# Nanobody variants against glutaredoxin 3

A tryptophan marks this site on glutaredoxin 3. It sits at the start of a helix, within the Cys-Pro-Trp-Cys motif of this small redox protein, and the binder is a 126-residue nanobody modelled against it. None of these nanobodies has been made or assayed, so every structure and outcome is a computed prediction.

Target sequence: MTKVMMYTLSTCPWCKKTKQWFNDRNIPFDFVDYDKAEKDEQKVIQDRVRKENLTLSFPIVYIDDKVIQGYSPDKYDEMMSKK

Starting nanobody: EVQLVESGGGLVQAGDSLRLSCTASGRTSSIGLMAWFRQAPGKEREFVSVILWSDGIADYADSVRGRFSISADSAKNTVYLQMNSLKPEDTAVYYCAVRLGSSYSWSGYGDDFKHWGQGTQVTVSS

Computed backbone of the complex, before any changes:
């Protein structure tokens, strides 16, 4: 089963569009709203983003072991349909 | 070369409504996000609301959710902020801001916005 997880903001329209894209396709996902997370969890997210050479800009979408930053339906389709 | 003009501020009583307008002019063909921020005396500027220019999807700070509504009229290059059930803590200078381009992500901070209006004062008395 493909595992989808994302870091989002509770105030981000791109994050809303991304969640809707997965919901429309009945693809389950977990998420963490960065702006609502506790300080120590925020630091963990910051460290992960830095290690991955990304910016702290949302959404950040993980599909299994692949990461896609930003609302990008074409990339989501690619990751969901083949390896 | 984008200019932003806010209007609609004023003095009102708690519980009243106000509608702010922000009109963009100049090189507006690539507007991606429009947003409202506010700054109260002695406080840092804070996010209020944001709207995607392309399809009108919007979001709000928790402190205004359910009371404020953002909308856009792309034909007039104008965004509106309808502020209902105003409280004294809503007293601030309200700034309109625009981000050009379509990066498809956002940090949630005003630093992403390069074009700002001069601000319009909203004062809510108790």

Residues are numbered sequentially along each chain, not by an antibody scheme. At the start, the binder's CDR2 loop covers Pro13, Trp14, Lys16 and Lys17 on the target helix, while CDR3 meets the target loops bearing Ser57, Phe58 and Tyr71. Every swap is in the binder, and each variant is built on and compared with the baseline, the best design so far.

Variant 1. What follows from Leu52Val + Ala58Thr + Tyr104Asp + Ser107Gly, two swaps each in CDR2 and CDR3? Result: The set is predicted to be deleterious, and the baseline stays. Leu52 packs against target Pro13, Trp14 and Lys17, and Tyr104 against target Trp14 and Tyr71. The backbone of Ala58 hydrogen-bonds to target Lys16, while Ser107 is peripheral. The variant cannot be placed reliably, so its contacts are unknown. Lost nonpolar surface may matter, but no single swap can be blamed.

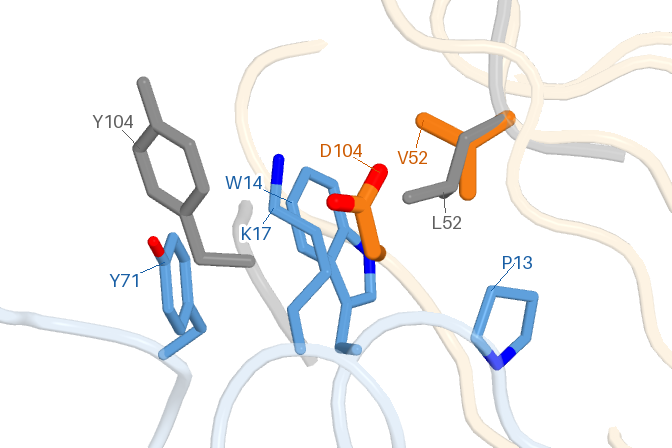
Tyr104Asp and Leu52Val laid onto the earlier pose near target Pro13, Trp14, Lys17 and Tyr71, with old side chains gray, new ones orange and target residues blue. Dashes in these pictures mark polar contacts in a single prediction; only those that persist from model to model count as bonds in the text.

Variant 2. How does Leu52Ile + Tyr104Gly, in CDR2 and CDR3, fare? Result: This is a predicted gain, and the pair enters the baseline. Ile52 meets the same three target residues as leucine, with its bulk branching closer to the backbone. Gly104 gives up the ring's packing on target Trp14 and Tyr71 but keeps the backbone-to-backbone hydrogen bond with Tyr71. The ring seems dispensable, though the credit cannot be divided between the swaps.

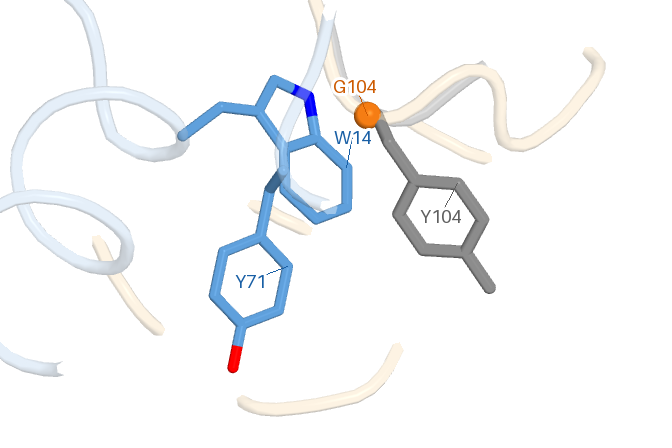
Tyr104Gly beside target Trp14 and Tyr71.

Variant 3. What about Ile52Leu + Ile57Phe + Ser103Asn + Gly104Ile, across the same two loops? Result: The variant badly underperforms in silico and is dropped. In the baseline, Ile52 and Ile57 both rest on target Pro13 and Lys17, Ser103 grazes target Gly70, and Gly104 bonds to target Tyr71. No trustworthy pose emerges for the variant. Three side chains grow at once, so crowding is plausible but unproven.

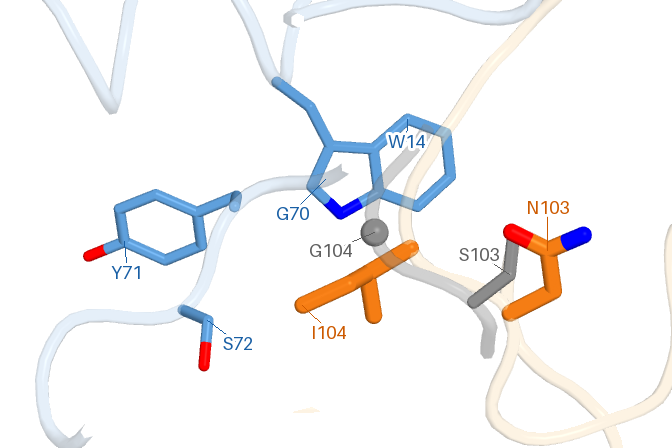
Gly104Ile and Ser103Asn near target Trp14, Gly70, Tyr71 and Ser72.

Variant 4. What does Trp106Phe do in CDR3? Result: It is predicted to be beneficial and is carried forward. Phenylalanine keeps tryptophan's packing on target Cys12 and both backbone hydrogen bonds, to target Ser57 and Phe58, while losing the contact with target Pro13. Since nothing is added, the smaller ring may simply fit more comfortably beside the cysteine.

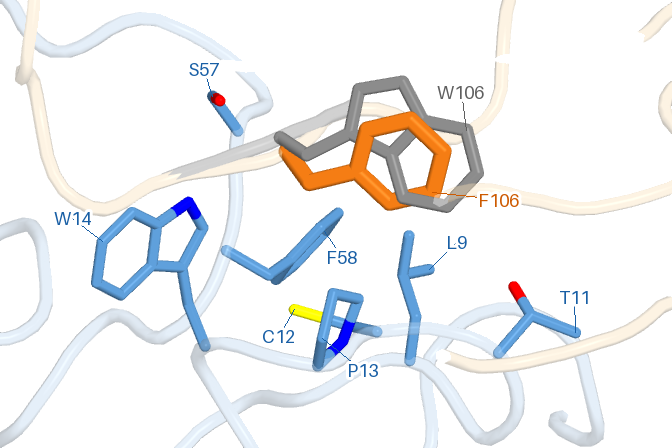
Trp106Phe among target Cys12, Pro13, Ser57 and Phe58.

Variant 5. How does Ile52Val, in CDR2, compare? Result: A large loss is predicted, so isoleucine stays. Ile52 lies across target Pro13, Trp14 and Lys17, whereas the valine variant has no dependable pose. Valine is one carbon shorter and may underfill this nonpolar patch.

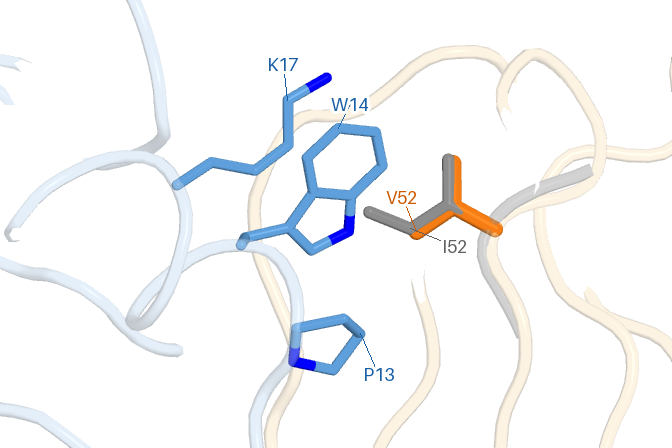
Ile52Val beside target Pro13, Trp14 and Lys17.

Variant 6. What is the effect of Gly32Asn in CDR1? Result: The swap is predicted to be helpful and joins the baseline. Glycine has no lasting contact with the target, and asparagine only brushes target Trp14. So light a touch explains little, although replacing a flexible glycine might steady the loop.

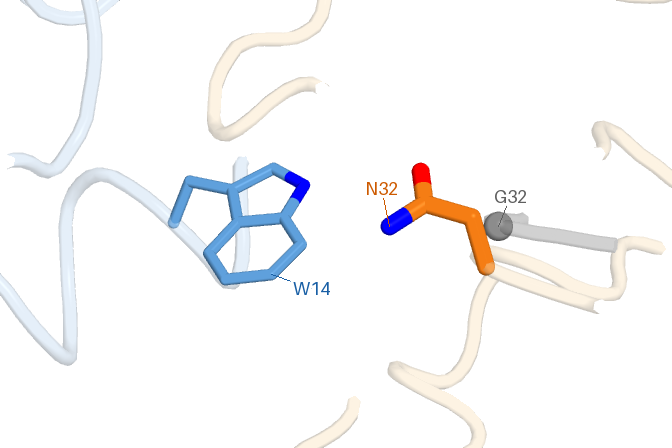
Gly32Asn near target Trp14.

Variant 7. What happens with Asn32His + Ser103Glu, in CDR1 and CDR3? Result: The pair is predicted to be very harmful and is discarded. His32 loses the light touch on target Trp14, Glu103 grazes that ring just as serine does, and binder Ile52 slips off target Lys17. These small shifts do not account for the size of the loss, and neither swap is isolated.

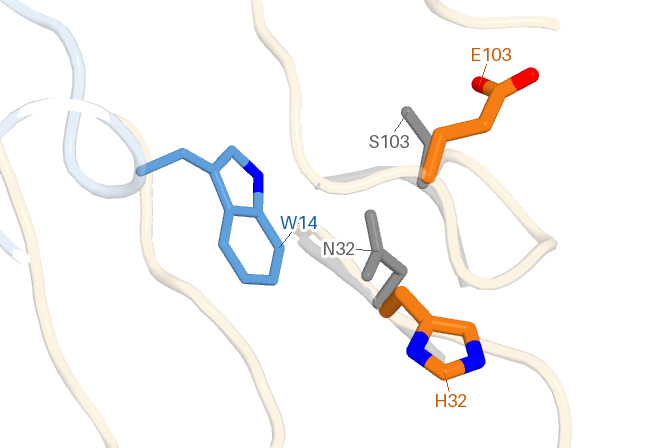
Asn32His and Ser103Glu around target Trp14.

Variant 8. How does Gly104Asn play out in CDR3? Result: It is predicted to be neutral, and glycine remains. Asparagine keeps the backbone bond with target Tyr71 and packs on that residue and target Trp14. Its amide also hydrogen-bonds to Trp14 and to the Tyr71 backbone. Elsewhere, binder Ile52 leaves target Lys17, and binder Asp59 loses its salt bridge to target Lys16, so gains and losses may cancel.

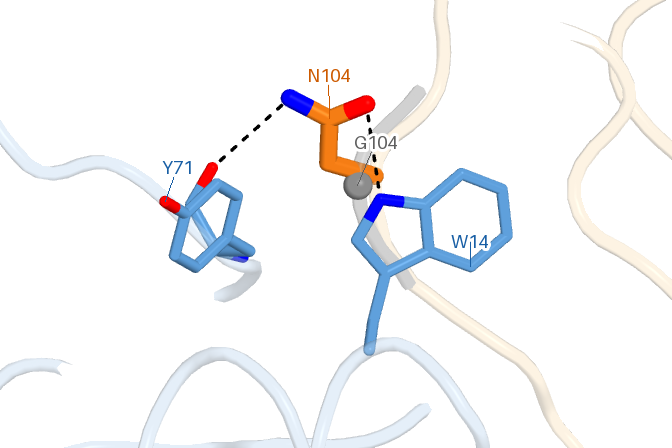
Gly104Asn with target Trp14 and Tyr71.

Variant 9. What comes of Ile52Val + Gly104Tyr, in CDR2 and CDR3? Result: The combination is predicted to be strongly deleterious, leaving the baseline unchanged. Val52 still meets target Pro13 and Trp14 but no longer reaches Lys17. Tyr104 keeps the backbone bond and restores ring packing on target Trp14 and Tyr71, without rescuing the design. Valine is a suspect after variant 5, though tyrosine may contribute.

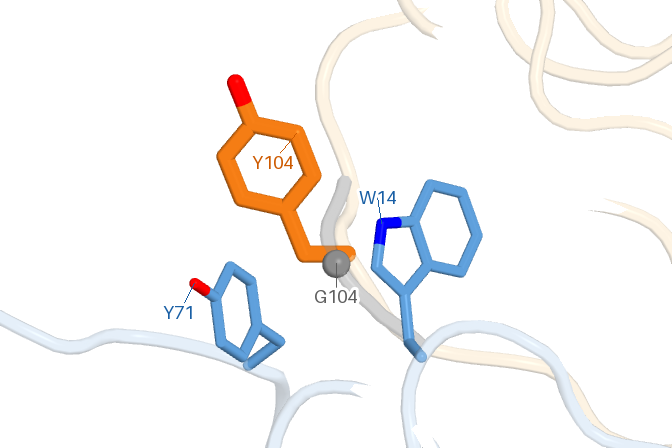
Gly104Tyr against target Trp14 and Tyr71.

Variant 10. What does Ile57Phe alone do in CDR2? Result: It brings a large predicted loss and is not kept. The ring retains isoleucine's contacts with target Pro13 and Lys17 and adds Lys16. However, binder Ala58 loses its hydrogen bond to Lys16, and binder Asp59 loses both its packing on target Thr11 and its bond to the target Cys12 backbone. New contacts from binder Phe106 to target Leu9 and binder Ser107 to target Ser57 do not compensate. The bulky ring probably displaces its CDR2 neighbours.

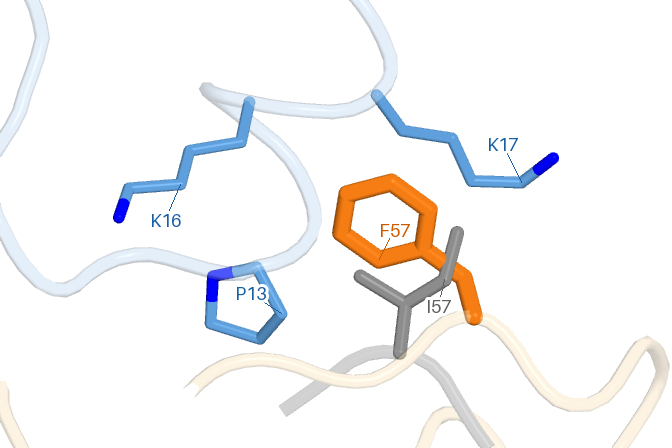
Ile57Phe beside target Pro13, Lys16 and Lys17.

Variant 11. How does Ile52Val fare by itself now that the baseline carries Asn32? Result: It underperforms in silico, less severely than before, and Ile52 stays. Valine packs on target Pro13 and Trp14 but falls short of Lys17. Variant 8 loses that same contact at no net cost, so a looser fit over the whole patch may be the better explanation.

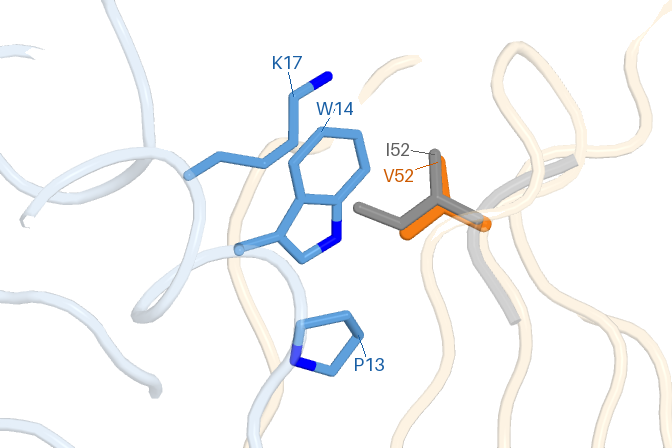
Ile52Val with target Pro13, Trp14 and Lys17.

Variant 12. What about Phe106Ile in CDR3? Result: This swap is predicted to be highly deleterious, so phenylalanine is retained. Phe106 rests on target Cys12 while its backbone bonds to target Ser57 and Phe58. With isoleucine, the binder has no reliable placement. Both aromatic residues support a pose here, suggesting that the site needs a flat ring and not just a hydrophobic group.

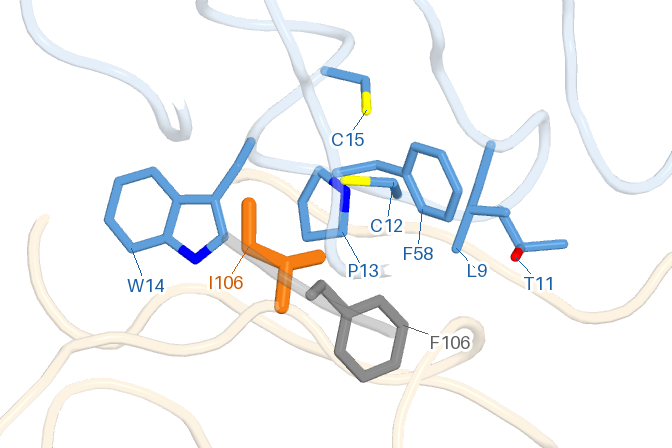
Phe106Ile laid onto the earlier pose, near target Cys12, Pro13 and Phe58.

Variant 13. How does Leu33Tyr + Ser107Thr, in CDR1 and CDR3, perform? Result: The prediction is a heavy loss, and neither swap is adopted. Tyr33 packs on target Trp14, as leucine does. Serine skims target Leu9, Leu56 and Ser57, whereas Thr107 presses on Ser57, and binder Phe106 gains contact with target Pro13. The contacts reveal no clear fault, though either larger side chain could strain the fit.

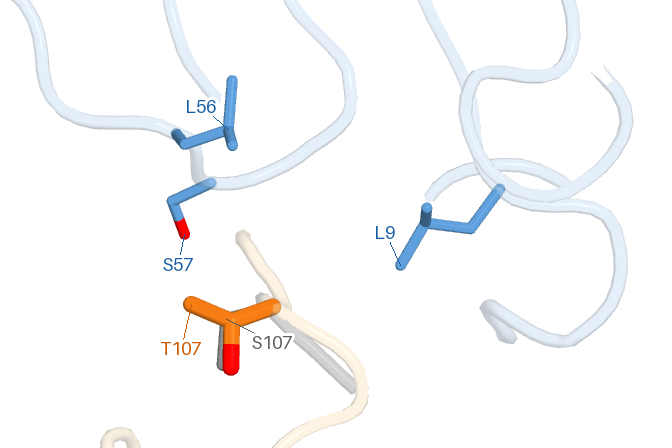
Ser107Thr near target Leu9, Leu56 and Ser57.

Variant 14. What does Gly104Met change in CDR3? Result: It is predicted to be harmless but no improvement, so the baseline holds. Methionine adds packing on target Trp14 and Tyr71 and preserves the backbone bond with Tyr71. As with asparagine, extra side-chain contact here brings no net benefit.

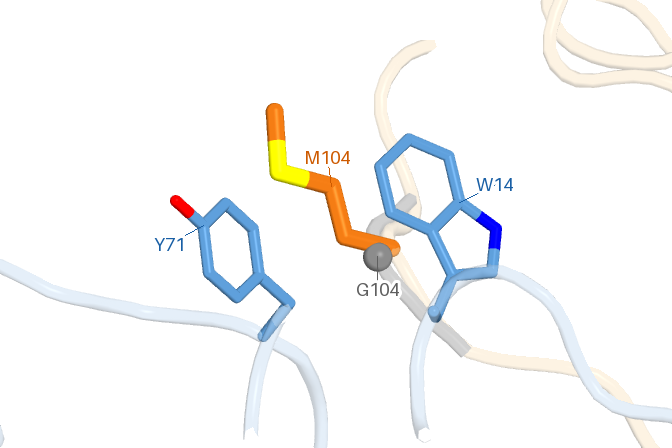
Gly104Met against target Trp14 and Tyr71.

Variant 15. What follows from Leu33Ile + Ala58Pro + Gly104Asn + Lys114Asp, spread over all three CDRs? Result: The variant outperforms the baseline in silico and replaces it. Ile33 keeps the packing on target Trp14, and Pro58 keeps the backbone bond to target Lys16, perhaps while stiffening CDR2. Asn104 adds packing on target Trp14 and Tyr71 and a second bond to the Tyr71 backbone. Position 114 has no persistent target contact either way. Binder Asp59 gains packing on target Cys12 but loses its Lys16 salt bridge, and binder Ile52 leaves target Lys17. Asn104 alone is predicted to be neutral, so the gain presumably needs at least one of the other swaps.

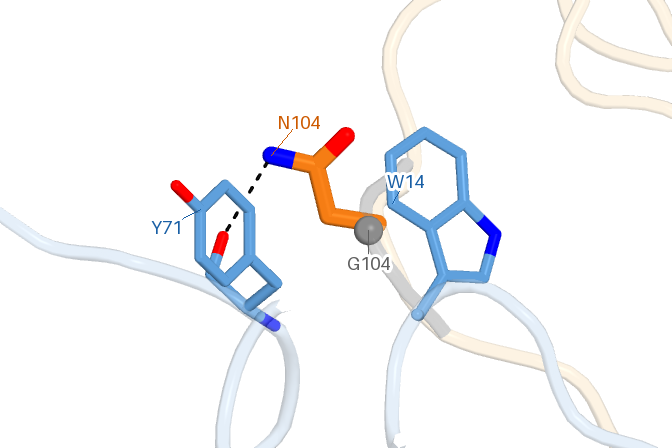
Gly104Asn beside target Trp14 and Tyr71.

Variant 16. What is the effect of Ile57Val in CDR2? Result: The swap is predicted to be neutral, and isoleucine stays. Valine packs on target Pro13 and Lys17 just as isoleucine does. Unlike position 52, this position seems able to spare a carbon.

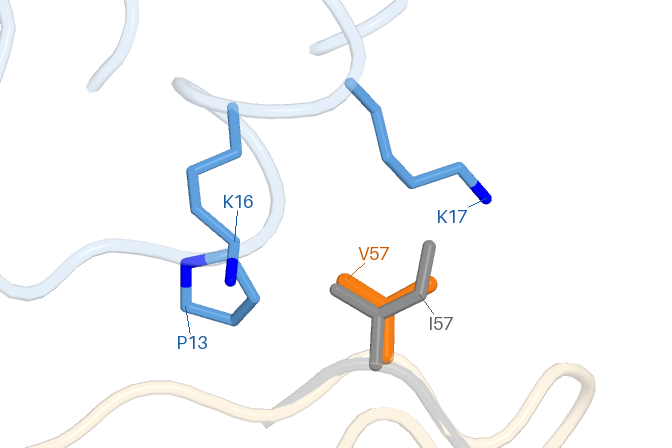
Ile57Val near target Pro13, Lys16 and Lys17.

Variant 17. How does Asp112Trp, late in CDR3, fare? Result: It is predicted to be harmful and is set aside. Aspartate makes no steady target contact, while tryptophan reaches target Leu9 and the interface shifts. Binder Ile52 regains target Lys17 and binder Asp59 its salt bridge to target Lys16. However, binder Ile57 loses target Pro13 and Lys17, binder Pro58 loses its bond to Lys16, and binder Arg65 brings a like charge close to that lysine. The new contact seems to come at the cost of CDR2's seating.

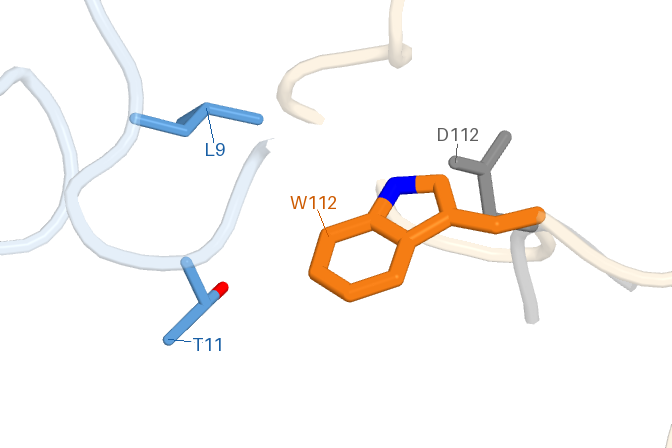
Asp112Trp near target Leu9 and Thr11, with the old binder laid onto the new pose.

Variant 18. What about Ser54Asp + Asp112Trp, in CDR2 and CDR3? Result: The pair is predicted to be severely deleterious, and the baseline stands. Neither serine nor aspartate at 54 holds a target contact. Trp112 now only grazes target Ser57, and binder Phe106 picks up target Leu9. The loss exceeds that of Trp112 alone, which implicates Asp54 in this setting, but the contacts do not show why.

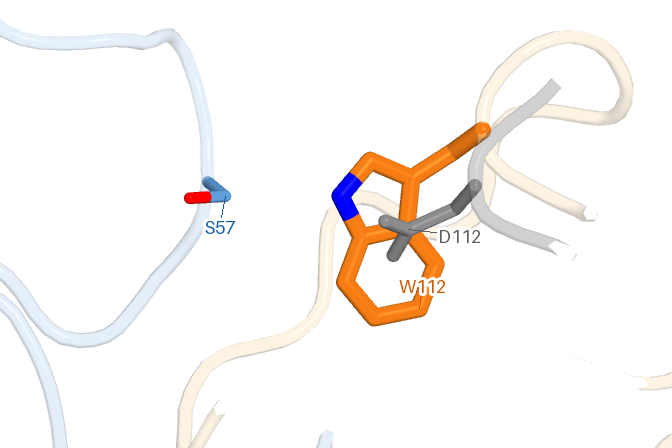
Asp112Trp near target Ser57.

The best design overall is variant 15, which has a confidently modelled interface and far outperforms the starting nanobody in silico. It carries Gly32Asn + Leu33Ile + Leu52Ile + Ala58Pro + Tyr104Asn + Trp106Phe + Lys114Asp.

Final nanobody: EVQLVESGGGLVQAGDSLRLSCTASGRTSSINIMAWFRQAPGKEREFVSVIIWSDGIPDYADSVRGRFSISADSAKNTVYLQMNSLKPEDTAVYYCAVRLGSSNSFSGYGDDFDHWGQGTQVTVSS

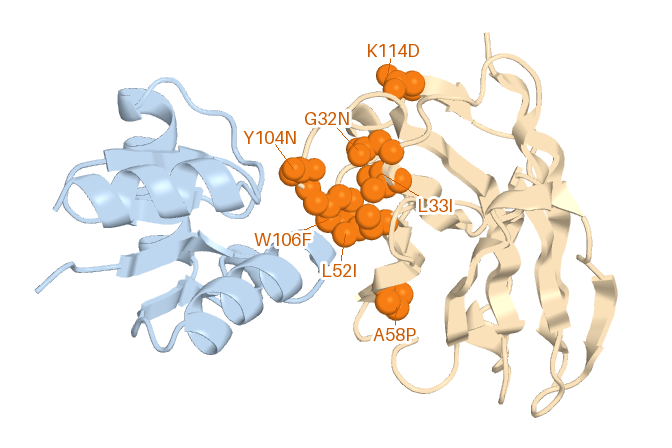
The final complex, with the target pale blue, the binder pale orange and side chains that differ from the start as orange spheres.

For this target, the predictions favor a close aliphatic cover over its Pro13 and Trp14, supplied by binder Ile33, Val50, Ile52 and Ile57. Position 52 does best with isoleucine, while 57 accepts isoleucine or valine. Over target Cys12 they favor an aromatic residue at binder 106, with phenylalanine ahead of tryptophan. Backbone hydrogen bonds run from binder 106 to target Ser57 and Phe58, from 104 to target Tyr71, and from 58 to target Lys16. The side chain at 104 is more forgiving, with glycine, asparagine and methionine performing alike, and asparagine is preferred to glycine at 32.

Around this core, the best model keeps salt bridges from binder Asp55 to target Lys17 and binder Asp62 to target Lys36. Binder Asp59, Arg65 and Ser105 hydrogen-bond to target Cys12, Ser10 and Ser57 respectively, and binder Phe47 packs on target Thr11, though none of these positions is varied. The predictions argue against valine at 52, phenylalanine at 57, isoleucine at 106 and tryptophan at 112, and against adding bulk for a new contact when it unseats CDR2 from the target helix.